How does a binder grip a surface where acidic side chains lie among small nonpolar patches? Charged groups are costly to take out of water without a partner, while nonpolar ones need a close fit. This site on glycine cleavage system H protein poses both problems for a 92-residue minibinder. All structures and binding effects here are model predictions, and experiments might show otherwise.

Target: MTMSDDNENEQPLNLDIPDHLEYSEEHAWVDRSVDPAIIGITEYAADQLGELVFVDLPEPGARVEAGDEIVELESSKAVQPLISPVAGTVKYVNRDVADDPSVVNGDPYGEGWLLKVELDDDEPELLSADEYAKVVR

Starting binder: SREEREEEDRNAEAYLYGVERHARRIAAHFRAMVEYGELAAAASDPGLKREYEELHELYRSRFLASVADFGRYLRENAQYVEPAERLLARLQ

This is the structural model for those sequences.
Amino acid sequence: MTMSDDNENEQPLNLDIPDHLEYSEEHAWVDRSVDPAIIGITEYAADQLGELVFVDLPEPGARVEAGDEIVELESSKAVQPLISPVAGTVKYVNRDVADDPSVVNGDPYGEGWLLKVELDDDEPELLSADEYAKVVR
Amino acid sequence: SREEREEEDRNAEAYLYGVERHARRIAAHFRAMVEYGELAAAASDPGLKREYEELHELYRSRFLASVADFGRYLRENAQYVEPAERLLARLQ
């Protein structure tokens, strides 16, 4: 019997969730402070997947809509899609990640970026770091 | 026309990008298959050895599936082979 789910025997999550980024409930991060905007997966998502062996990146020039499956990420544990947090046109993809997917596990917010998207004029539905922290808690 | 050639080049580029993606997937699965096979052969702990053998079989299956997928991709996109050859010839 647990006295509740707030038993303090558990270790707290020690996830990096940068304050300057925006997030989706599907564990994408977005940097809209630059153009084209940069998109990747969060440390939480990378940890849940484990070491990636293949990342299927879209072709530059492809159109994406919010809610589309735009990247496929493969580890021994799972094959999971990245759900696009935004609508726009893919301008660049990270060839370093294509060549060595484990870069995503090592540096998901930096060298592990996945794609850069020229955003449509729409206002995407994104979460702050504080809001996203509640999703993964 | 120039517009027709530019569209042909875009289709050829998309086709060649797909060829590259399939080749990378096959190579990634092959490398993982070989690596876990070697780890299984080297492992002395029976539990660890079994775990590596299971990973080896997983990536062997994924490798074979990715080879089959690539073959299907080539058959389904055969119309782009000659456009791709023309594009590549101009780059030389």

Each candidate carries mutations in the template, the best binder so far. The starting binder holds that role until a candidate improves on it.

## Candidate 1

Does A14K bind more tightly or more loosely than the template?

Result: More loosely, by prediction. In the binder's first helix, A14 grazes target E59. Lysine rests against that glutamate but forms no salt bridge, and the contacts do not explain the decline.

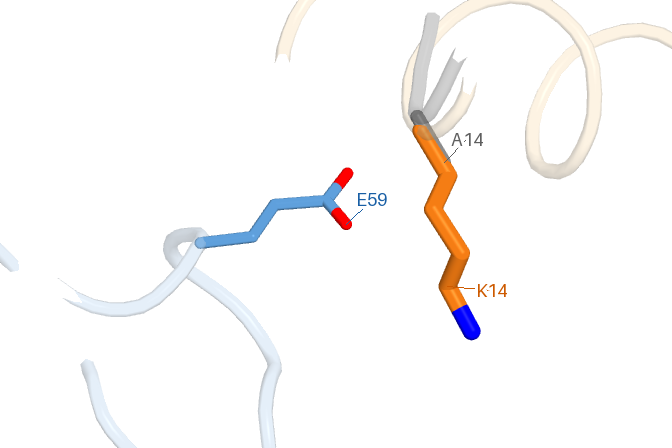
A14K beside target E59, with the old side chain gray, the new one orange and target residues blue. Only one of the repeated predictions is pictured each time, with dashes for its possible hydrogen bonds; the text follows the consensus of the predictions, so the two can differ.

## Candidate 2

Could Y17K weaken the interaction?

Result: Yes, predicted binding is far weaker. The first-helix tyrosine lies against target loop residues P58, E59 and P60 and hydrogen-bonds to the backbone of target L57 and P58. With lysine, the binder cannot be placed reliably, suggesting that this proline-rich loop needs a broad ring against it.

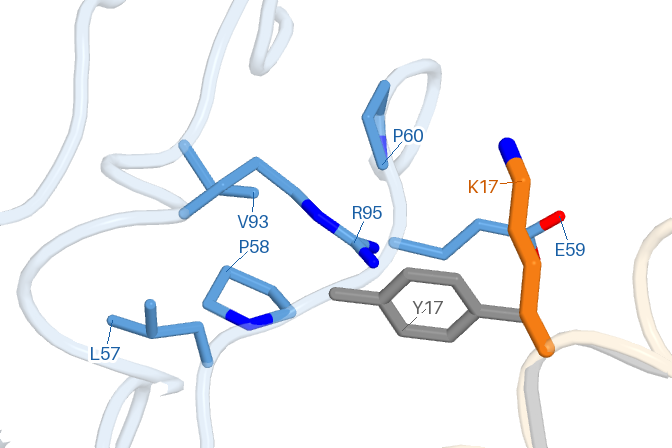
Y17K overlaid on the template's pose, near target L57 to P60.

## Candidate 3

Where does R21K+R25F+L58E stand relative to the template?

Result: Far behind in predicted binding. In the template, R21 pairs with target D56, R25 with target D56, E72 and E74, and L58 touches target S76. The candidate has no dependable pose. Removing a positive charge and adding a negative one may suit this acidic surface poorly, though no mutation is isolated.

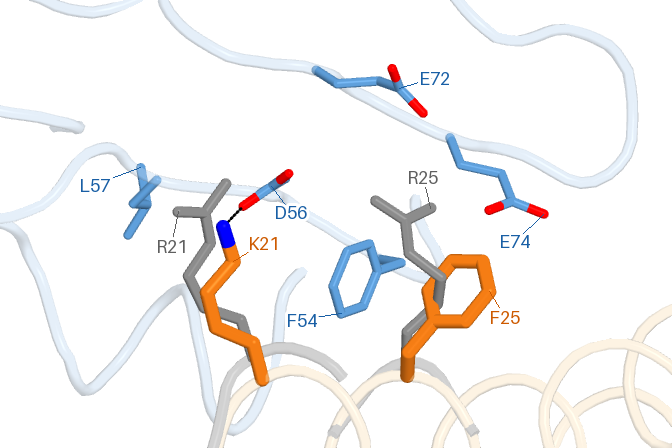
R25F and R21K near target F54, D56, E72 and E74.

## Candidate 4

Does E20D retain less affinity than the template?

Result: No, predicted affinity is about the same. The shorter aspartate loses the first helix's salt bridge to target R95, while binder R21 settles against target D56. The bridge appears dispensable here. The mutation is not kept.

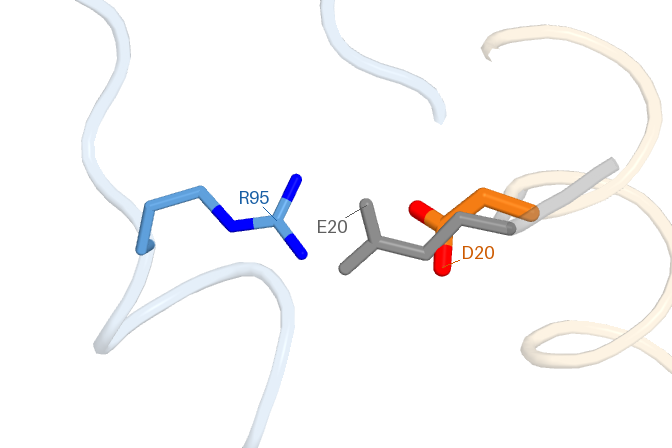
E20D beside target R95.

## Candidate 5

Is binding tighter or looser with L58F?

Result: Looser, as modelled. At this second-helix position, both leucine and phenylalanine touch target S76, and binder R21 gains packing against target D56. The contacts offer no clear cause, though the ring may be too bulky.

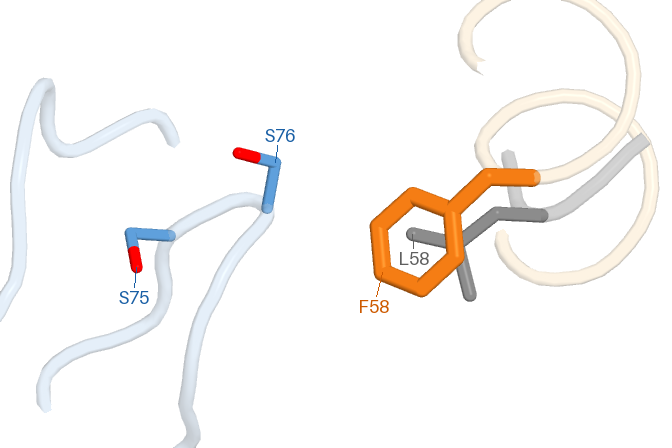
L58F beside target S75 and S76.

## Candidate 6

Could R25F alone weaken the interaction?

Result: Yes, it is predicted to. Phenylalanine keeps this first-helix position against target F54 but loses the salt bridges to target D56, E72 and E74. Binder R62 also stops packing against target E74, so the rigid ring may unsettle its surroundings.

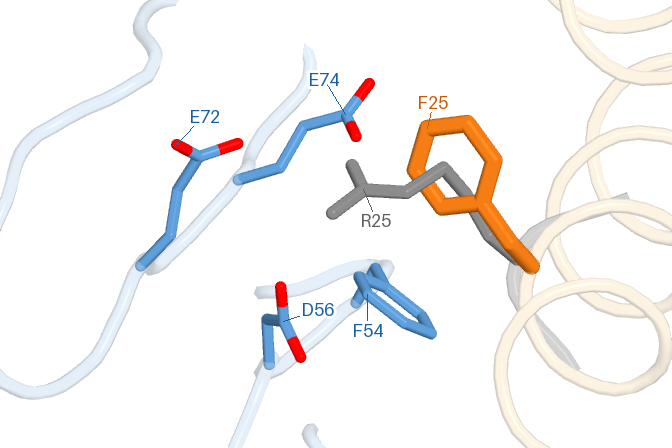
R25F among target F54, D56, E72 and E74.

## Candidate 7

Where does E13Y+Y17R+R62H rank against the template?

Result: Far behind, by prediction. In the template, E13 skims target E59 and Y17 covers the target loop. From the second helix, R62 pairs with target E74 and hydrogen-bonds to the backbone of target S75. No reliable pose emerges, perhaps because two separate footholds change together.

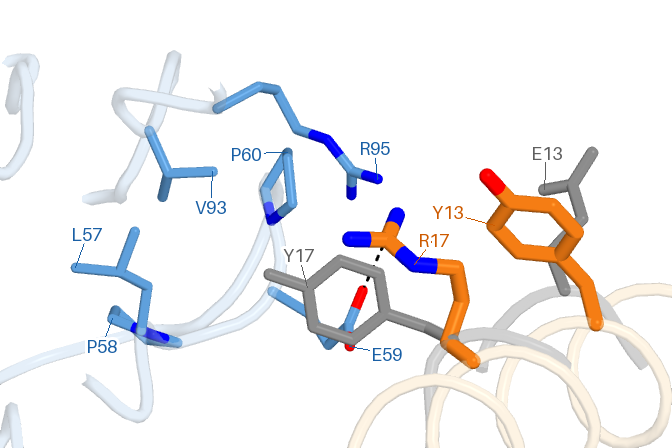
Y17R and E13Y near target L57 to P60.

## Candidate 8

Does A14L+E20V+Y59F hold less affinity than the template?

Result: Yes, its computed affinity is lower. Leucine still only brushes target E59, and valine gives up the bridge to target R95. On the second helix, phenylalanine stays against target V53 and S76 but lacks the hydroxyl that bonds to the latter's backbone. The individual effects cannot be separated.

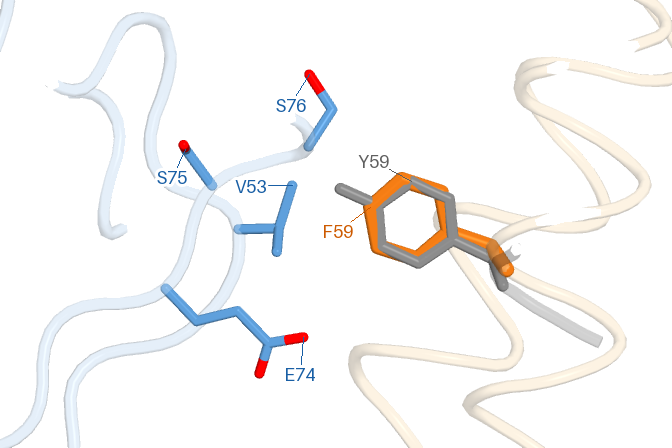
Y59F near target V53, E74, S75 and S76.

## Candidate 9

Does R25V+Y59L+R62S bind more tightly or more loosely?

Result: Far more loosely, the model predicts, with no trustworthy placement. The original side chains reach target V53, F54, S76 and the acidic strands. All three replacements are smaller and two remove positive charge, so both reach and attraction plausibly suffer.

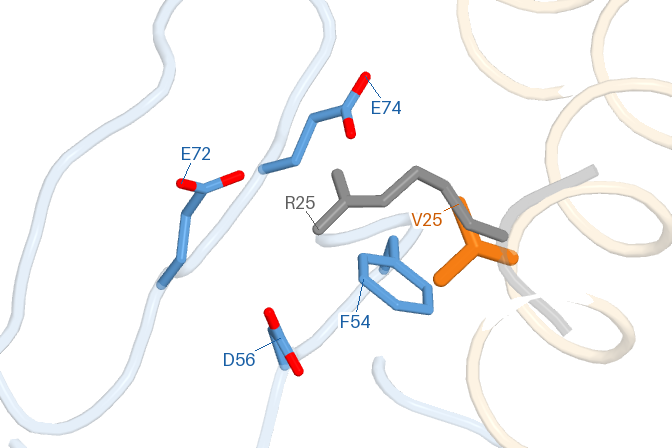
R25V overlaid on the template's pose, near target F54, D56, E72 and E74.

## Candidate 10

Could R25M weaken the interaction?

Result: Unlikely; predicted binding stays similar. Methionine loses arginine's salt bridges but stays against target F54, and binder R21 gains packing against target D56. Compared with R25F, this suggests that a long, flexible chain matters more here than charge. The template keeps arginine.

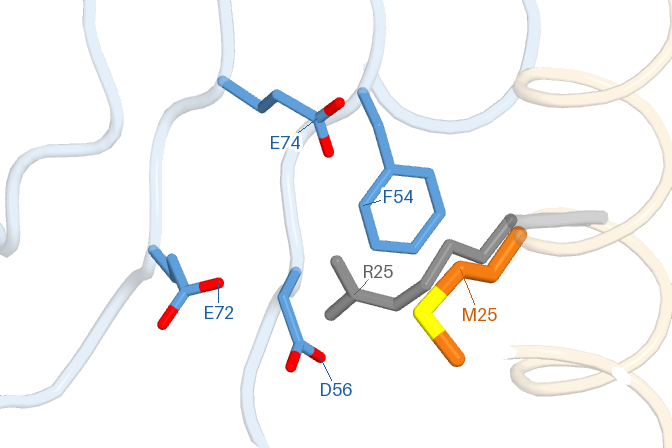
R25M among target F54, D56, E72 and E74.

## Candidate 11

Where does A14K+Y17V+R62Y stand against the template?

Result: Far behind in modelled binding, and its pose is uncertain. Valine removes the ring lying on target P58 to P60, and tyrosine cannot reproduce arginine's salt bridge to target E74. Either may add to the penalty that A14K carries alone.

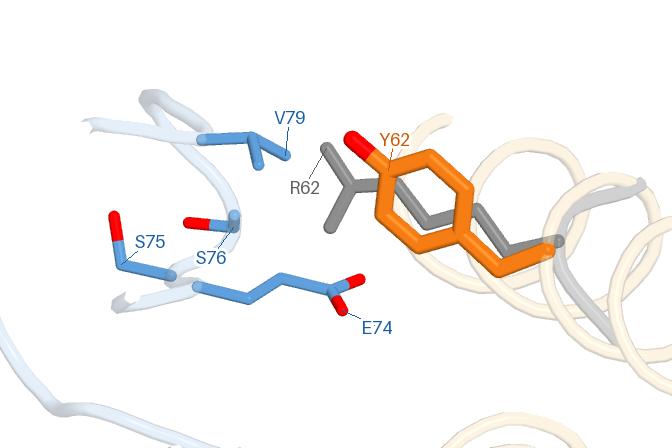
R62Y overlaid on the template's pose, near target E74, S75, S76 and V79.

## Candidate 12

Does H29N retain less affinity than the template?

Result: Yes, it is expected to retain less. The first-helix histidine touches and hydrogen-bonds to target E74. Asparagine makes no lasting contact, probably because its reach is shorter, and binder R62 also loses its packing against that glutamate.

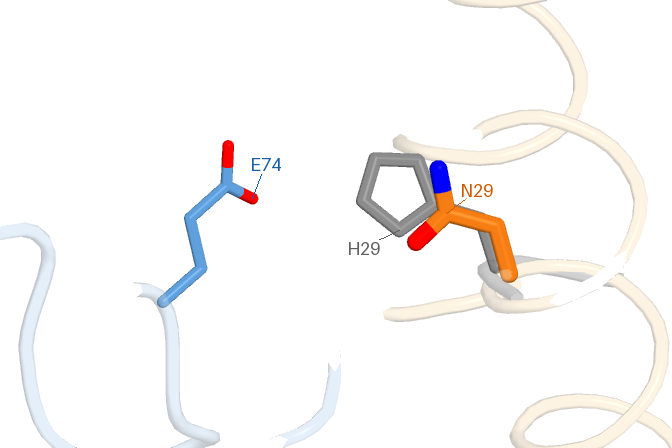
H29N beside target E74.

## Candidate 13

Is binding tighter or looser with R25Y+Y59V+R62M?

Result: Far looser, by prediction, with no dependable pose. Both arginines that pair with target E74 are gone, as is the ring against target V53 and S76. As in candidate 9, this cluster seems intolerant of wholesale replacement.

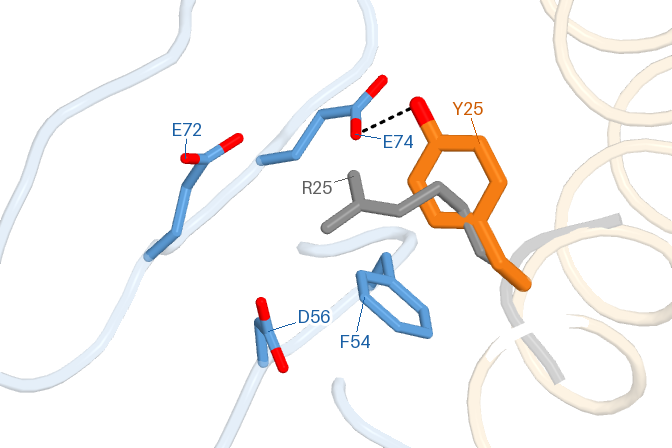
R25Y among target F54, D56, E72 and E74.

## Candidate 14

Could L58Y weaken the interaction?

Result: Yes, modelled binding weakens. Tyrosine leaves target S76 and only grazes target E74 and V79. Binder Y59 gains a hydrogen bond to the backbone of target S75, but binder R62 loses its own, along with its packing against target E74. Binder R25 also loses its bridge to that glutamate. As with L58F, a ring seems to fit poorly.

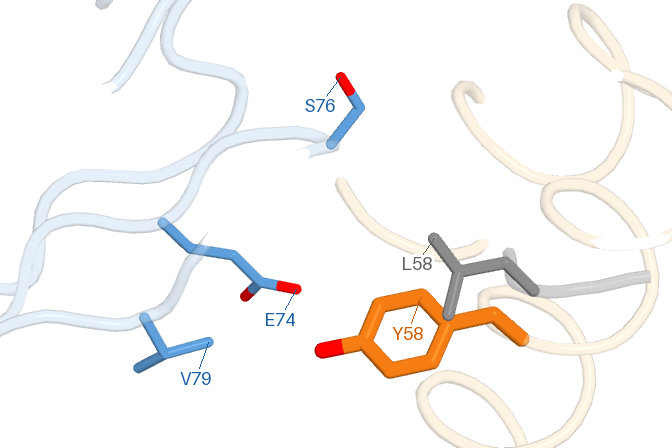
L58Y near target E74, S76 and V79.

## Candidate 15

Where does Y17W+Y59F+E82G rank against the template?

Result: Ahead in predicted binding, so it becomes the template. Tryptophan gives up tyrosine's backbone hydrogen bonds but covers target P58 to P60 and extends to target V93. Binder R24 gains contact with target A98. Binder F59 keeps its packing without the hydrogen bond to target S76, and second-helix position 82 has no stable target contact before or after. The larger ring is a plausible source of the gain, but it is not tested alone.

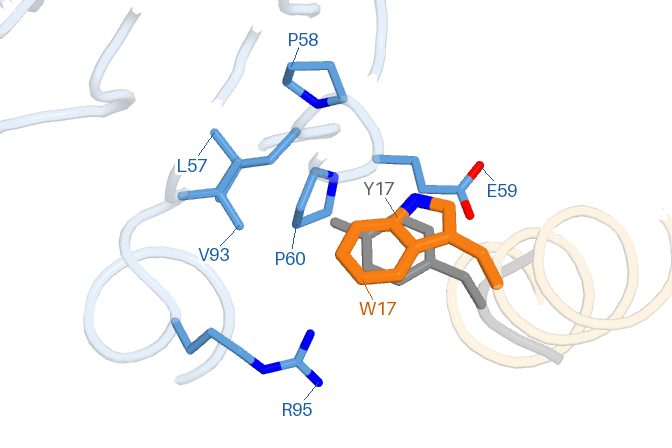
Y17W near target L57 to P60, V93 and R95.

## Candidate 16

Does R21M retain less affinity than the new template?

Result: No, it is predicted to hold more, and the mutation is carried forward. This first-helix position trades packing and a salt bridge with target D56 for light contact along target F54 to L57, while binder W17 gains packing against target L57. Methionine may help the tryptophan settle, or cost less to take out of water.

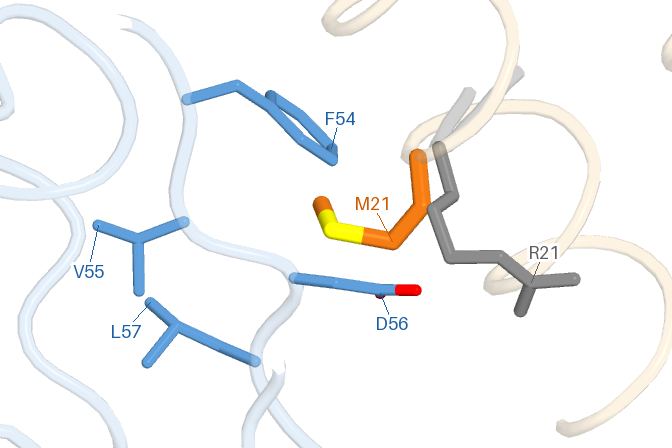
R21M beside target F54, V55, D56 and L57.

## Candidate 17

Does R24H+R31D+R62Q bind more tightly or more loosely?

Result: More loosely, as computed. On the first helix, histidine escapes arginine's closeness to positively charged target R95 and touches target F54, A98 and D99, but loses a salt bridge to that aspartate. Glutamine drops the hydrogen bond to the backbone of target S75. Binder position 31 makes no lasting contact either way. The lost bonds or the more negative overall charge could be responsible.

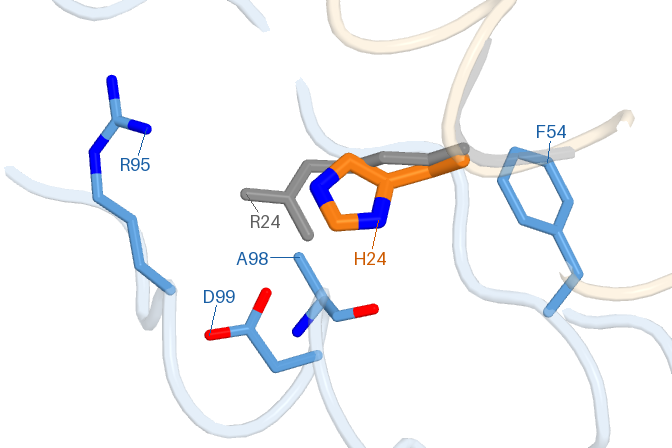
R24H near target F54, R95, A98 and D99.

## What this target wants

The best design is candidate 16, which carries Y17W+R21M+Y59F+E82G and is predicted to bind far better than the start.

Final binder: SREEREEEDRNAEAYLWGVEMHARRIAAHFRAMVEYGELAAAASDPGLKREYEELHELFRSRFLASVADFGRYLRENAQYVGPAERLLARLQ

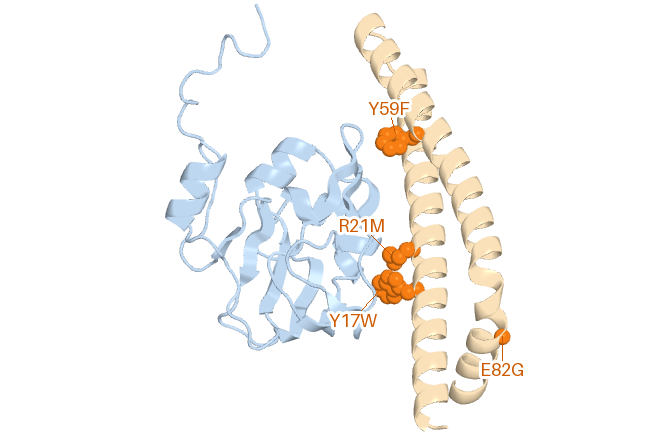
The final complex, with the target pale blue, the binder pale orange and side chains that differ from the start as orange spheres.

The predictions favor a large aromatic at binder position 17. In the confidently modelled final complex, tryptophan covers target L57 to P60, V93 and R95, and hydrogen-bonds to the backbone of target L57. Nearby, methionine is preferred to arginine at binder position 21.

Around the target's acidic strands, the favored binder has a flexible arginine or methionine at 25 against target F54, and histidine at 29 for target E74. It keeps leucine at 58 against target S76. An aromatic at 59 and arginine at 62 also appear useful, though the evidence comes only from combined mutations.

The predictions disfavor lysine at binder positions 14 and 17, rings at 25 and 58, asparagine at 29, and replacing 25, 59 and 62 together. Even on this acidic surface, some salt bridges appear expendable when the side chains fit well.